The starting design was a 78-residue, three-helix minibinder set against a nucleoside 2-deoxyribosyltransferase-like protein.

Target sequence: MNKKLNNIQYIEAPAIYEVEVNDIPLFLAGGITNCPNWQKEFKSLLEKYVDDSNLVILNPRRENFPIGDPNEAFKQIKWEWEMFQKAKIISFWFSRGSLNPIVLFEYGKWLVQKEKPLFVGIDPQYSRKQDVEIQTRLERKDISLVYSLEALANEIKNYITKK

Starting binder sequence: GREELKLLREFALAMYKFTQGLLADAIASGAPEALIARLRYFVQSFKDMYEALERILDEGDTSPETLQTIGEAFADMQ

The predicted pose of the binder on its target:
């Protein structure tokens, strides 16, 4: 039987997305500027690991962000806020290359809410790795920190297959 | 729109305060000088973003330089 890779939806900023009842929207939180395009690698891993699912990948990283336009900055923030609300699960990847203070701010917000599943990975070269580790252990003992994109994708696979 | 710019100003202020906290913690813990310098840059960038938004909202300053400050600060920090 030639089984297609699942019909994973891929929604990239600033595309409009409306949640359907069986969707599992996953937000890809993590560094963009001066970071490897880990979102592309992670999408490929999810497509490889996750079979026949209602996964919807919500990716805030876009190739042509118009730097210097404050209306585009607002649209990006609004899109991300909307997608965080629509997401059933959130992955955080703390990428090498930059601190990404907006990602840290978002992590603090979602770490304390405790009801939406968080999947957290840290590149061992991330400059504030220890801070993320300490805060996670204090706030969310249910989170098992991972240190590779492969491990992070596998945790999401396990979550989806048990649902 | 004017309401979107007001929300962006509140975001810039929140991020300014947040990065000030990160900077204070880094200094108190004796973090490497390179990390402290990057945090000072982020603090200043969000302050500049906030002040540029204030100039738009309070003084009508839509000069290219003011608009560029806001867009560059957001792009650098995400």
């Amino acid at each position: 039987m030639n089984k297609k890779l699942n019909n994973i939806q891929y929604i990239e900023a600033p595309a409009i997305y409306e949640v359907e009842v069986n969707d599992i929207p996953l937000f890809l939180a993590g560094g963009i500027t001066n970071c490897p395009n880990w979102q592309k690698e992670f999408k490929s891993l999810l497509e490889k690991y996750v079979d026949d699912s209602n996964l919807v990948i919500l990716n805030p990283r876009r190739e042509n962000f118009p730097i210097g336009d404050p209306n585009e900055a607002f649209k990006q923030i609004k899109w991300e806020w909307e997608m965080f609300q629509k997401a059933k699960i959130i992955s955080f990847w703390f990428s090498r290359g930059s601190l990404n203070p907006i990602v840290l701010f978002e992590y603090g917000k979602w770490l304390v809410q405790k009801e939406k599943p968080l999947f957290v990975g840290i590149d061992p070269q991330y400059s504030r790795k220890q801070d993320v580790e300490i805060q996670t252990r204090l706030e969310r003992k249910d989170i098992s920190l991972v240190y590779s994109l492969e491990a992070l994708a596998n945790e999401i696979k396990n979550y989806i297959t048990k649902k | 729109g004017r309401e979107e710019l007001k929300l962006l100003r509140e975001f810039a202020l929140a991020m300014y305060k947040f990065t000030q906290g990160l900077l204070a913690d880094a200094i108190a813990s004796g973090a490497p000088e390179a990390l402290i310098a990057r945090l000072r840059y982020f603090v200043q960038s969000f302050k500049d973003m906030y002040e540029a938004l204030e100039r738009i909202l309070d003084e009508g300053d839509t000069s290219p330089e003011t608009l560029q400050t806001i867009g560059e600060a957001f792009a650098d920090m995400q």

The interface was largely hydrophobic. The binder's first two helices gathered Phe11, Met15, Phe18, Phe42 and Phe46 around a target patch formed by Leu99, Pro101, Ile102, Leu104 and Phe105. Its third helix and tail reached the target loops around Thr33 and Phe65. All structures and outcomes described here were computed, and no binding was measured. Each mutant carried replacements in the binder and was compared with the parent sequence, meaning the best design at that point.

The arginine 38 to glutamate mutant showed improved predicted binding. On helix 2, arginine had hydrogen-bonded to target Ser98. Glutamate instead bonded to the backbone of target Leu99 and rested against that residue, suggesting that a shorter hydrogen-bond acceptor suited this loop. The replacement was kept.

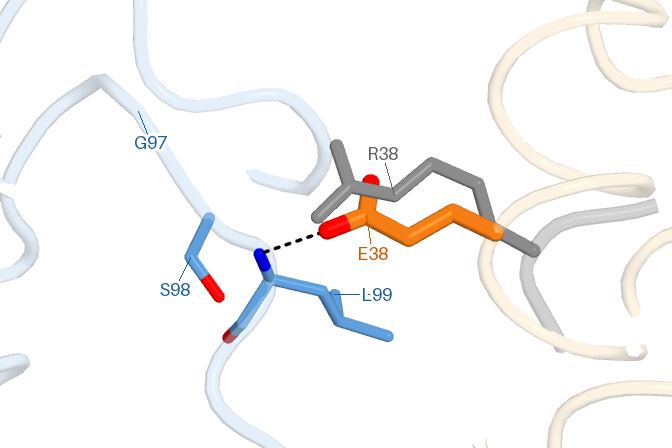
Arginine 38 to glutamate, with the old side chain in gray, the new one in orange, and target Gly97, Ser98 and Leu99 in blue. Only one of the repeated predictions is pictured each time, with dashes for its possible hydrogen bonds; the text counts only contacts that most of the models share.

Compared with the parent sequence, the binder carrying methionine 77 to glycine showed a large gain in predicted affinity. Methionine, at the end of helix 3, had leaned on target Ile102, whereas glycine made a backbone-to-backbone hydrogen bond with it. Removing the side chain probably let the two main chains approach. This mutant became the parent sequence.

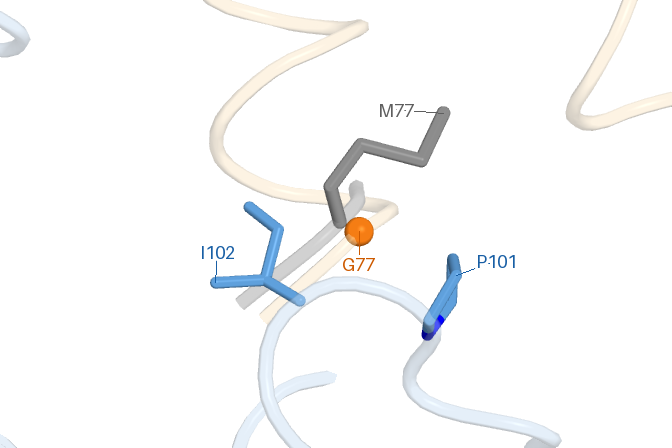
Methionine 77 to glycine beside target Pro101 and Ile102.

The mutant combining glutamate 4 to lysine with leucine 35 to phenylalanine was predicted to bind less avidly. Position 4 stayed against target Phe74, while Phe35 kept leucine's contact with target Arg128 and added target Leu99. These contacts did not explain the loss, and the charge reversal could not be separated from the added bulk. Both replacements were dropped.

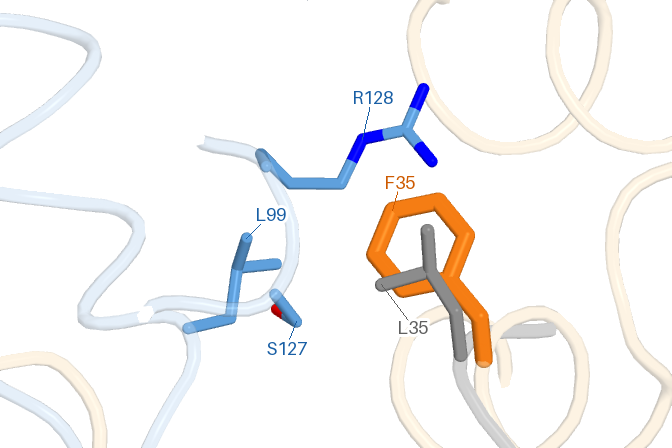
Leucine 35 to phenylalanine near target Leu99, Ser127 and Arg128.

Changing phenylalanine 18 to alanine and phenylalanine 46 to alanine together was expected to weaken binding greatly. Phe18 had covered target Leu104 and Phe105, and Phe46 had covered target Pro101 and Ile102. Neither alanine held a lasting contact, presumably because a methyl group could not reach the patch. The pair was rejected, with each ring's share of the loss unresolved.

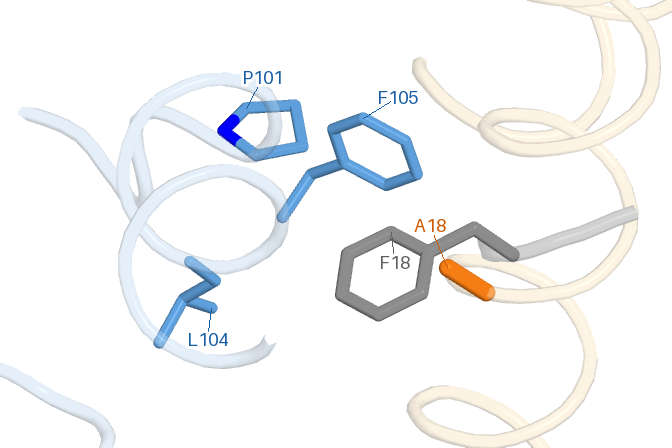
Phenylalanine 18 to alanine opposite target Pro101, Leu104 and Phe105.

The mutant with methionine 15 to valine and glycine 77 to proline showed sharply reduced binding in the model. Valine retained target Phe105 but no longer reached Pro101 or Ile102. Proline touched both of those target residues but lost glycine's backbone hydrogen bond, and binder Gln78 lost its bond to target Asn100. Proline's rigidity and missing amide hydrogen may have disturbed the tail, although the shorter valine could also have mattered. Neither was kept.

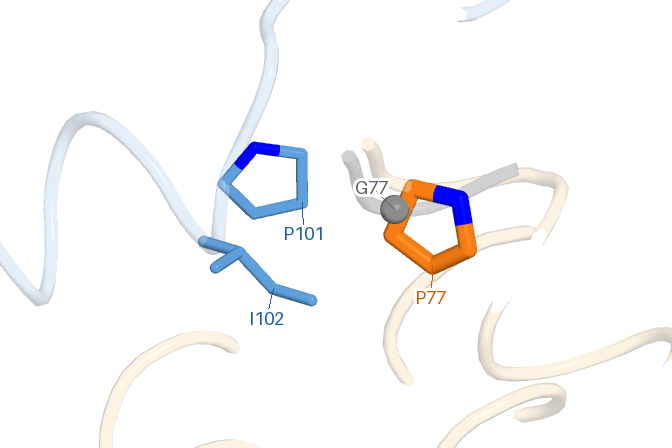
Glycine 77 to proline beside target Pro101 and Ile102.

Relative to the parent sequence, glutamate 72 to glutamine brought essentially no change in computed affinity. Glutamine settled against target Ile67, which glutamate had only grazed, and binder Glu38 gained a hydrogen bond to target Ser98. Added contacts thus did not guarantee a benefit, and the parent sequence stood.

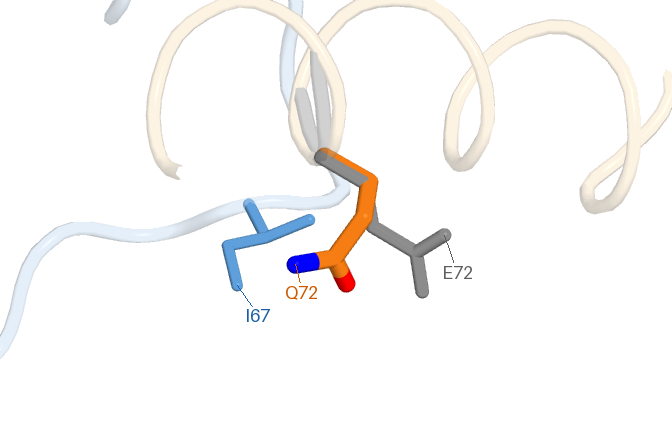
Glutamate 72 to glutamine next to target Ile67.

The glutamate 4 to arginine mutant was predicted to bind much as the parent sequence did. Arginine, near the start of helix 1, stayed on target Phe74 and added a hydrogen bond to target Asn71. It was not adopted, but it suggested that positive charge here was not enough to explain the earlier loss with lysine 4 and phenylalanine 35.

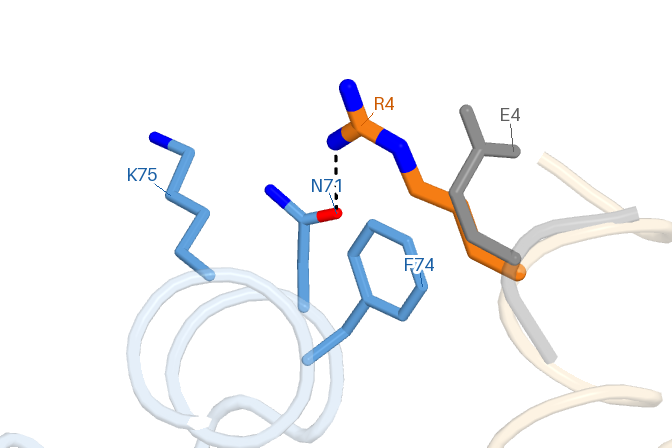
Glutamate 4 to arginine near target Asn71, Phe74 and Lys75.

Leucine 39 to threonine, made together with leucine 67 to lysine, was expected to improve binding. Both positions kept their partners, target Leu99 and Pro70 respectively. The new contacts appeared on helix 1, where Leu22 met target Arg128 through packing and a backbone hydrogen bond, and binder Asp25 formed a salt bridge with the same arginine. A small shift in the binder's seating may have been responsible, but neither replacement was tested alone. Both entered the parent sequence.

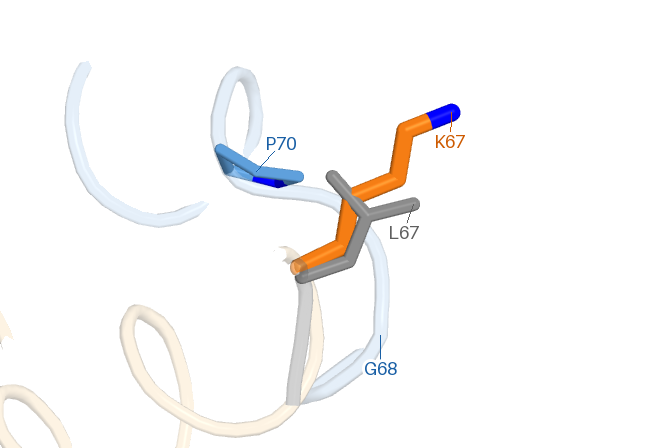
Leucine 67 to lysine beside target Gly68 and Pro70.

The phenylalanine 42 to histidine mutant showed about the same predicted binding. The more polar ring kept target Pro101 but let go of Leu99. Elsewhere, binder Phe46 left target Pro101 and binder Glu38 bonded to target Ser98, so gains and losses may have balanced. Phenylalanine was retained.

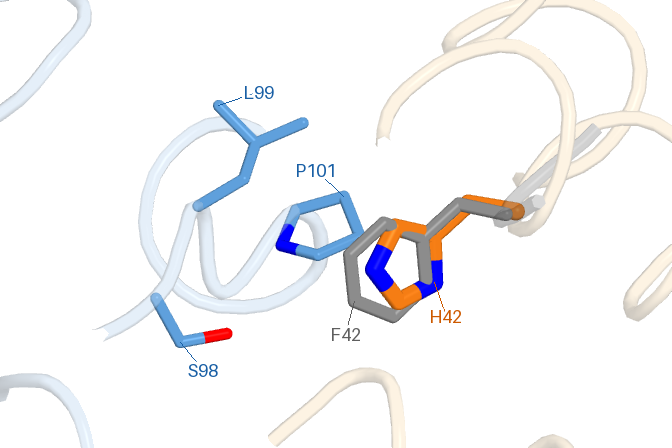
Phenylalanine 42 to histidine near target Ser98, Leu99 and Pro101.

Against the parent sequence, the binder carrying leucine 5 to methionine and aspartate 76 to asparagine showed no clear change in modelled affinity. Methionine lay against target Pro70 and Asn71, which leucine had only brushed, while position 76 remained at the fringe of target Thr33 and Ser98. Binder Asp25 lost its salt bridge, and binder Gln68 parted from target Ile67. The pair was not carried forward.

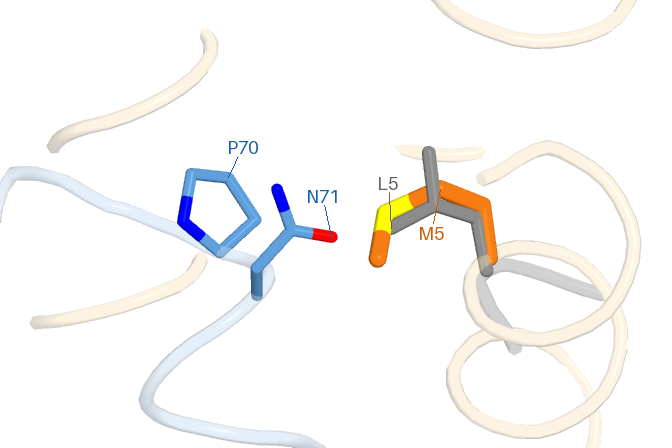
Leucine 5 to methionine next to target Pro70 and Asn71.

The leucine 7 to valine mutant was predicted to bind about as avidly as the parent sequence. Both side chains reached target Phe74, so the smaller hydrophobic group apparently sufficed. Leucine stayed.

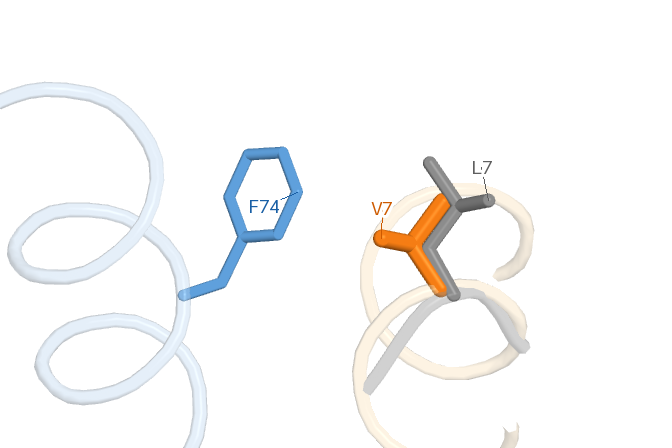
Leucine 7 to valine opposite target Phe74.

Changing the binder's phenylalanine 74 to methionine was expected to leave binding much as it was. From helix 3, the ring had touched target Phe65, Ala73, Gln76, Ile77 and Ile102, of which methionine kept only Ala73 and Ile77. Binder Ala75 also lost target Ile67, while binder Gly1 gained a backbone hydrogen bond to target Asn71. The contacts did not readily explain this tolerance, and the parent sequence was unchanged.

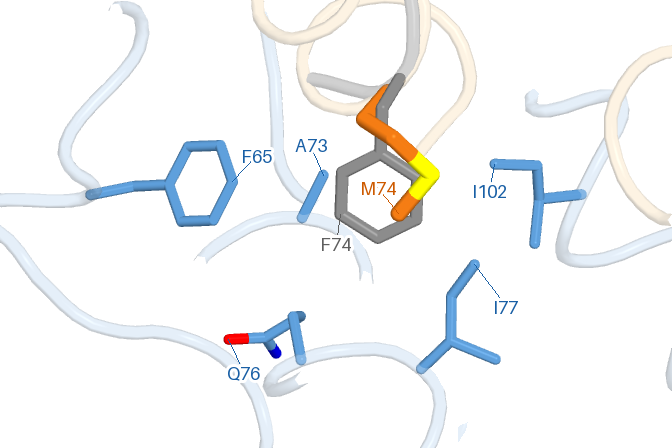
Phenylalanine 74 to methionine among target Phe65, Ala73, Gln76, Ile77 and Ile102.

The threonine 19 to isoleucine mutant showed effectively unchanged binding in the prediction. Either residue sat on target Pro101, although binder Phe46 lost its contact with that proline in the mutant. The hydroxyl therefore seemed dispensable, but threonine was kept.

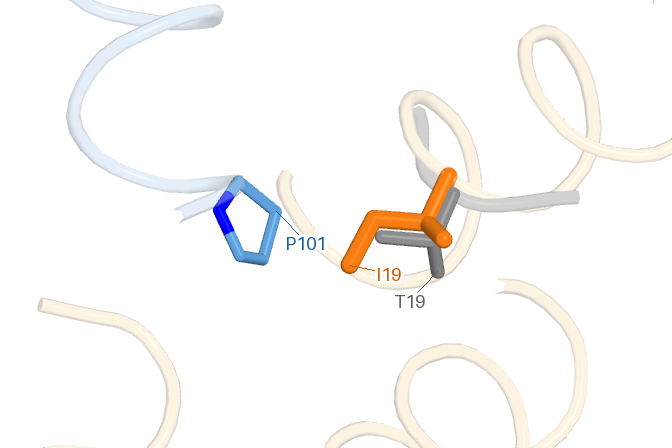
Threonine 19 to isoleucine beside target Pro101.

Compared with the parent sequence, the binder carrying phenylalanine 18 to leucine had similar predicted affinity. Leucine held target Phe105 while giving up Leu104. An aromatic ring thus appeared unnecessary here, at least while binder Phe46 was present. The replacement was not taken up.

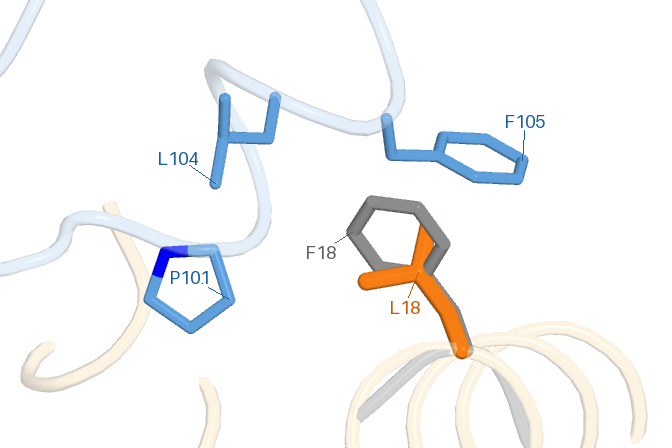
Phenylalanine 18 to leucine opposite target Pro101, Leu104 and Phe105.

The phenylalanine 11 to tryptophan mutant was modelled as binding about as well as the parent sequence. The larger ring met the same target residues, Ile77 and Ile102, and binder Gly1 gained a backbone hydrogen bond to target Asn71. The site seemed to accept extra bulk without rewarding it, and phenylalanine remained.

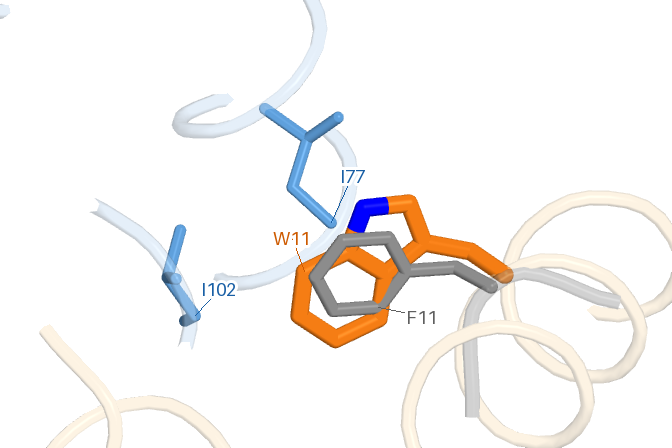
Phenylalanine 11 to tryptophan near target Ile77 and Ile102.

Alanine 75 to asparagine was expected to make little difference to binding. Asparagine preserved the backbone hydrogen bond to target Thr33 and the contact with target Ile67, and it also reached target Phe65. Meanwhile, binder Gln78 lost a hydrogen bond to target Glu80, perhaps offsetting that gain. The mutant was set aside.

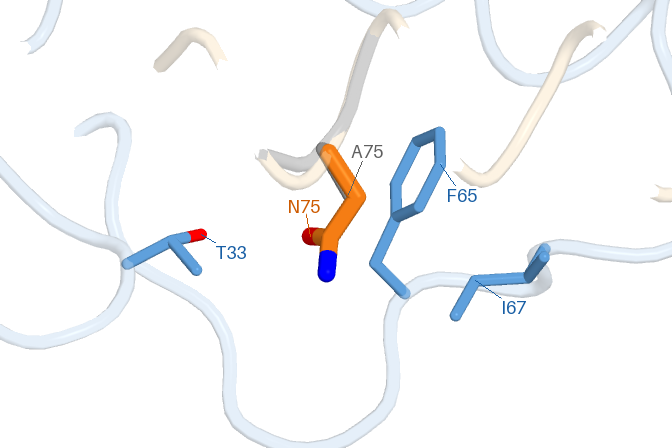
Alanine 75 to asparagine beside target Thr33, Phe65 and Ile67.

The alanine 75 to threonine mutant showed no appreciable change in predicted binding. Threonine exchanged target Ile67 for Phe65, and binder Gln68 also lost that isoleucine. The bond to target Thr33 persisted, and its backbone character may explain why different side chains served equally well. Alanine was retained.

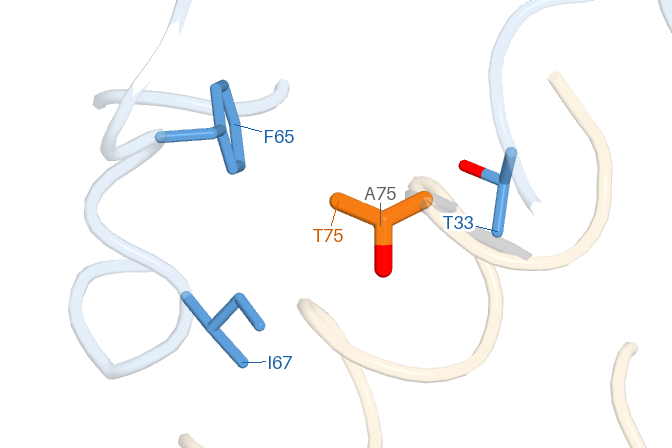
Alanine 75 to threonine beside target Thr33, Phe65 and Ile67.

The best design of the series carried arginine 38 to glutamate, leucine 39 to threonine, leucine 67 to lysine and methionine 77 to glycine. It was predicted to bind far better than the starting design, and its interface was modelled with confidence.

Final binder sequence: GREELKLLREFALAMYKFTQGLLADAIASGAPEALIAETRYFVQSFKDMYEALERILDEGDTSPETKQTIGEAFADGQ

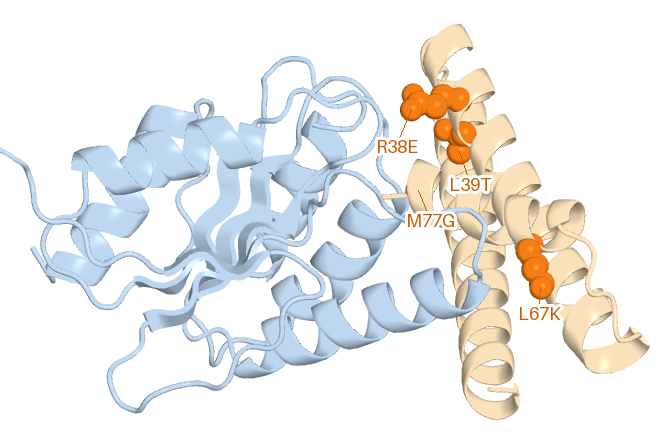
The final complex, with the target in pale blue, the binder in pale orange and the side chains that differ from the start as orange spheres.

Overall, the predictions favored hydrophobic side chains at binder positions 11, 15, 18, 42 and 46, long enough to cover the target patch from Leu99 to Phe105. Exact identity was flexible, since tryptophan at 11, leucine at 18 and even histidine at 42 were tolerated, as was methionine for the binder's Phe74. Around this core, they favored glutamate at 38 facing the backbone of target Leu99 and, most strongly, glycine at 77 pairing with the backbone of target Ile102. Threonine 39 and lysine 67 were favored as a pair, while binder positions 7, 19, 72 and 75 were indifferent to the replacements tried. The combinations to avoid were alanines at both 18 and 46, valine at 15 with proline at 77 and, less severely, lysine at 4 with phenylalanine at 35.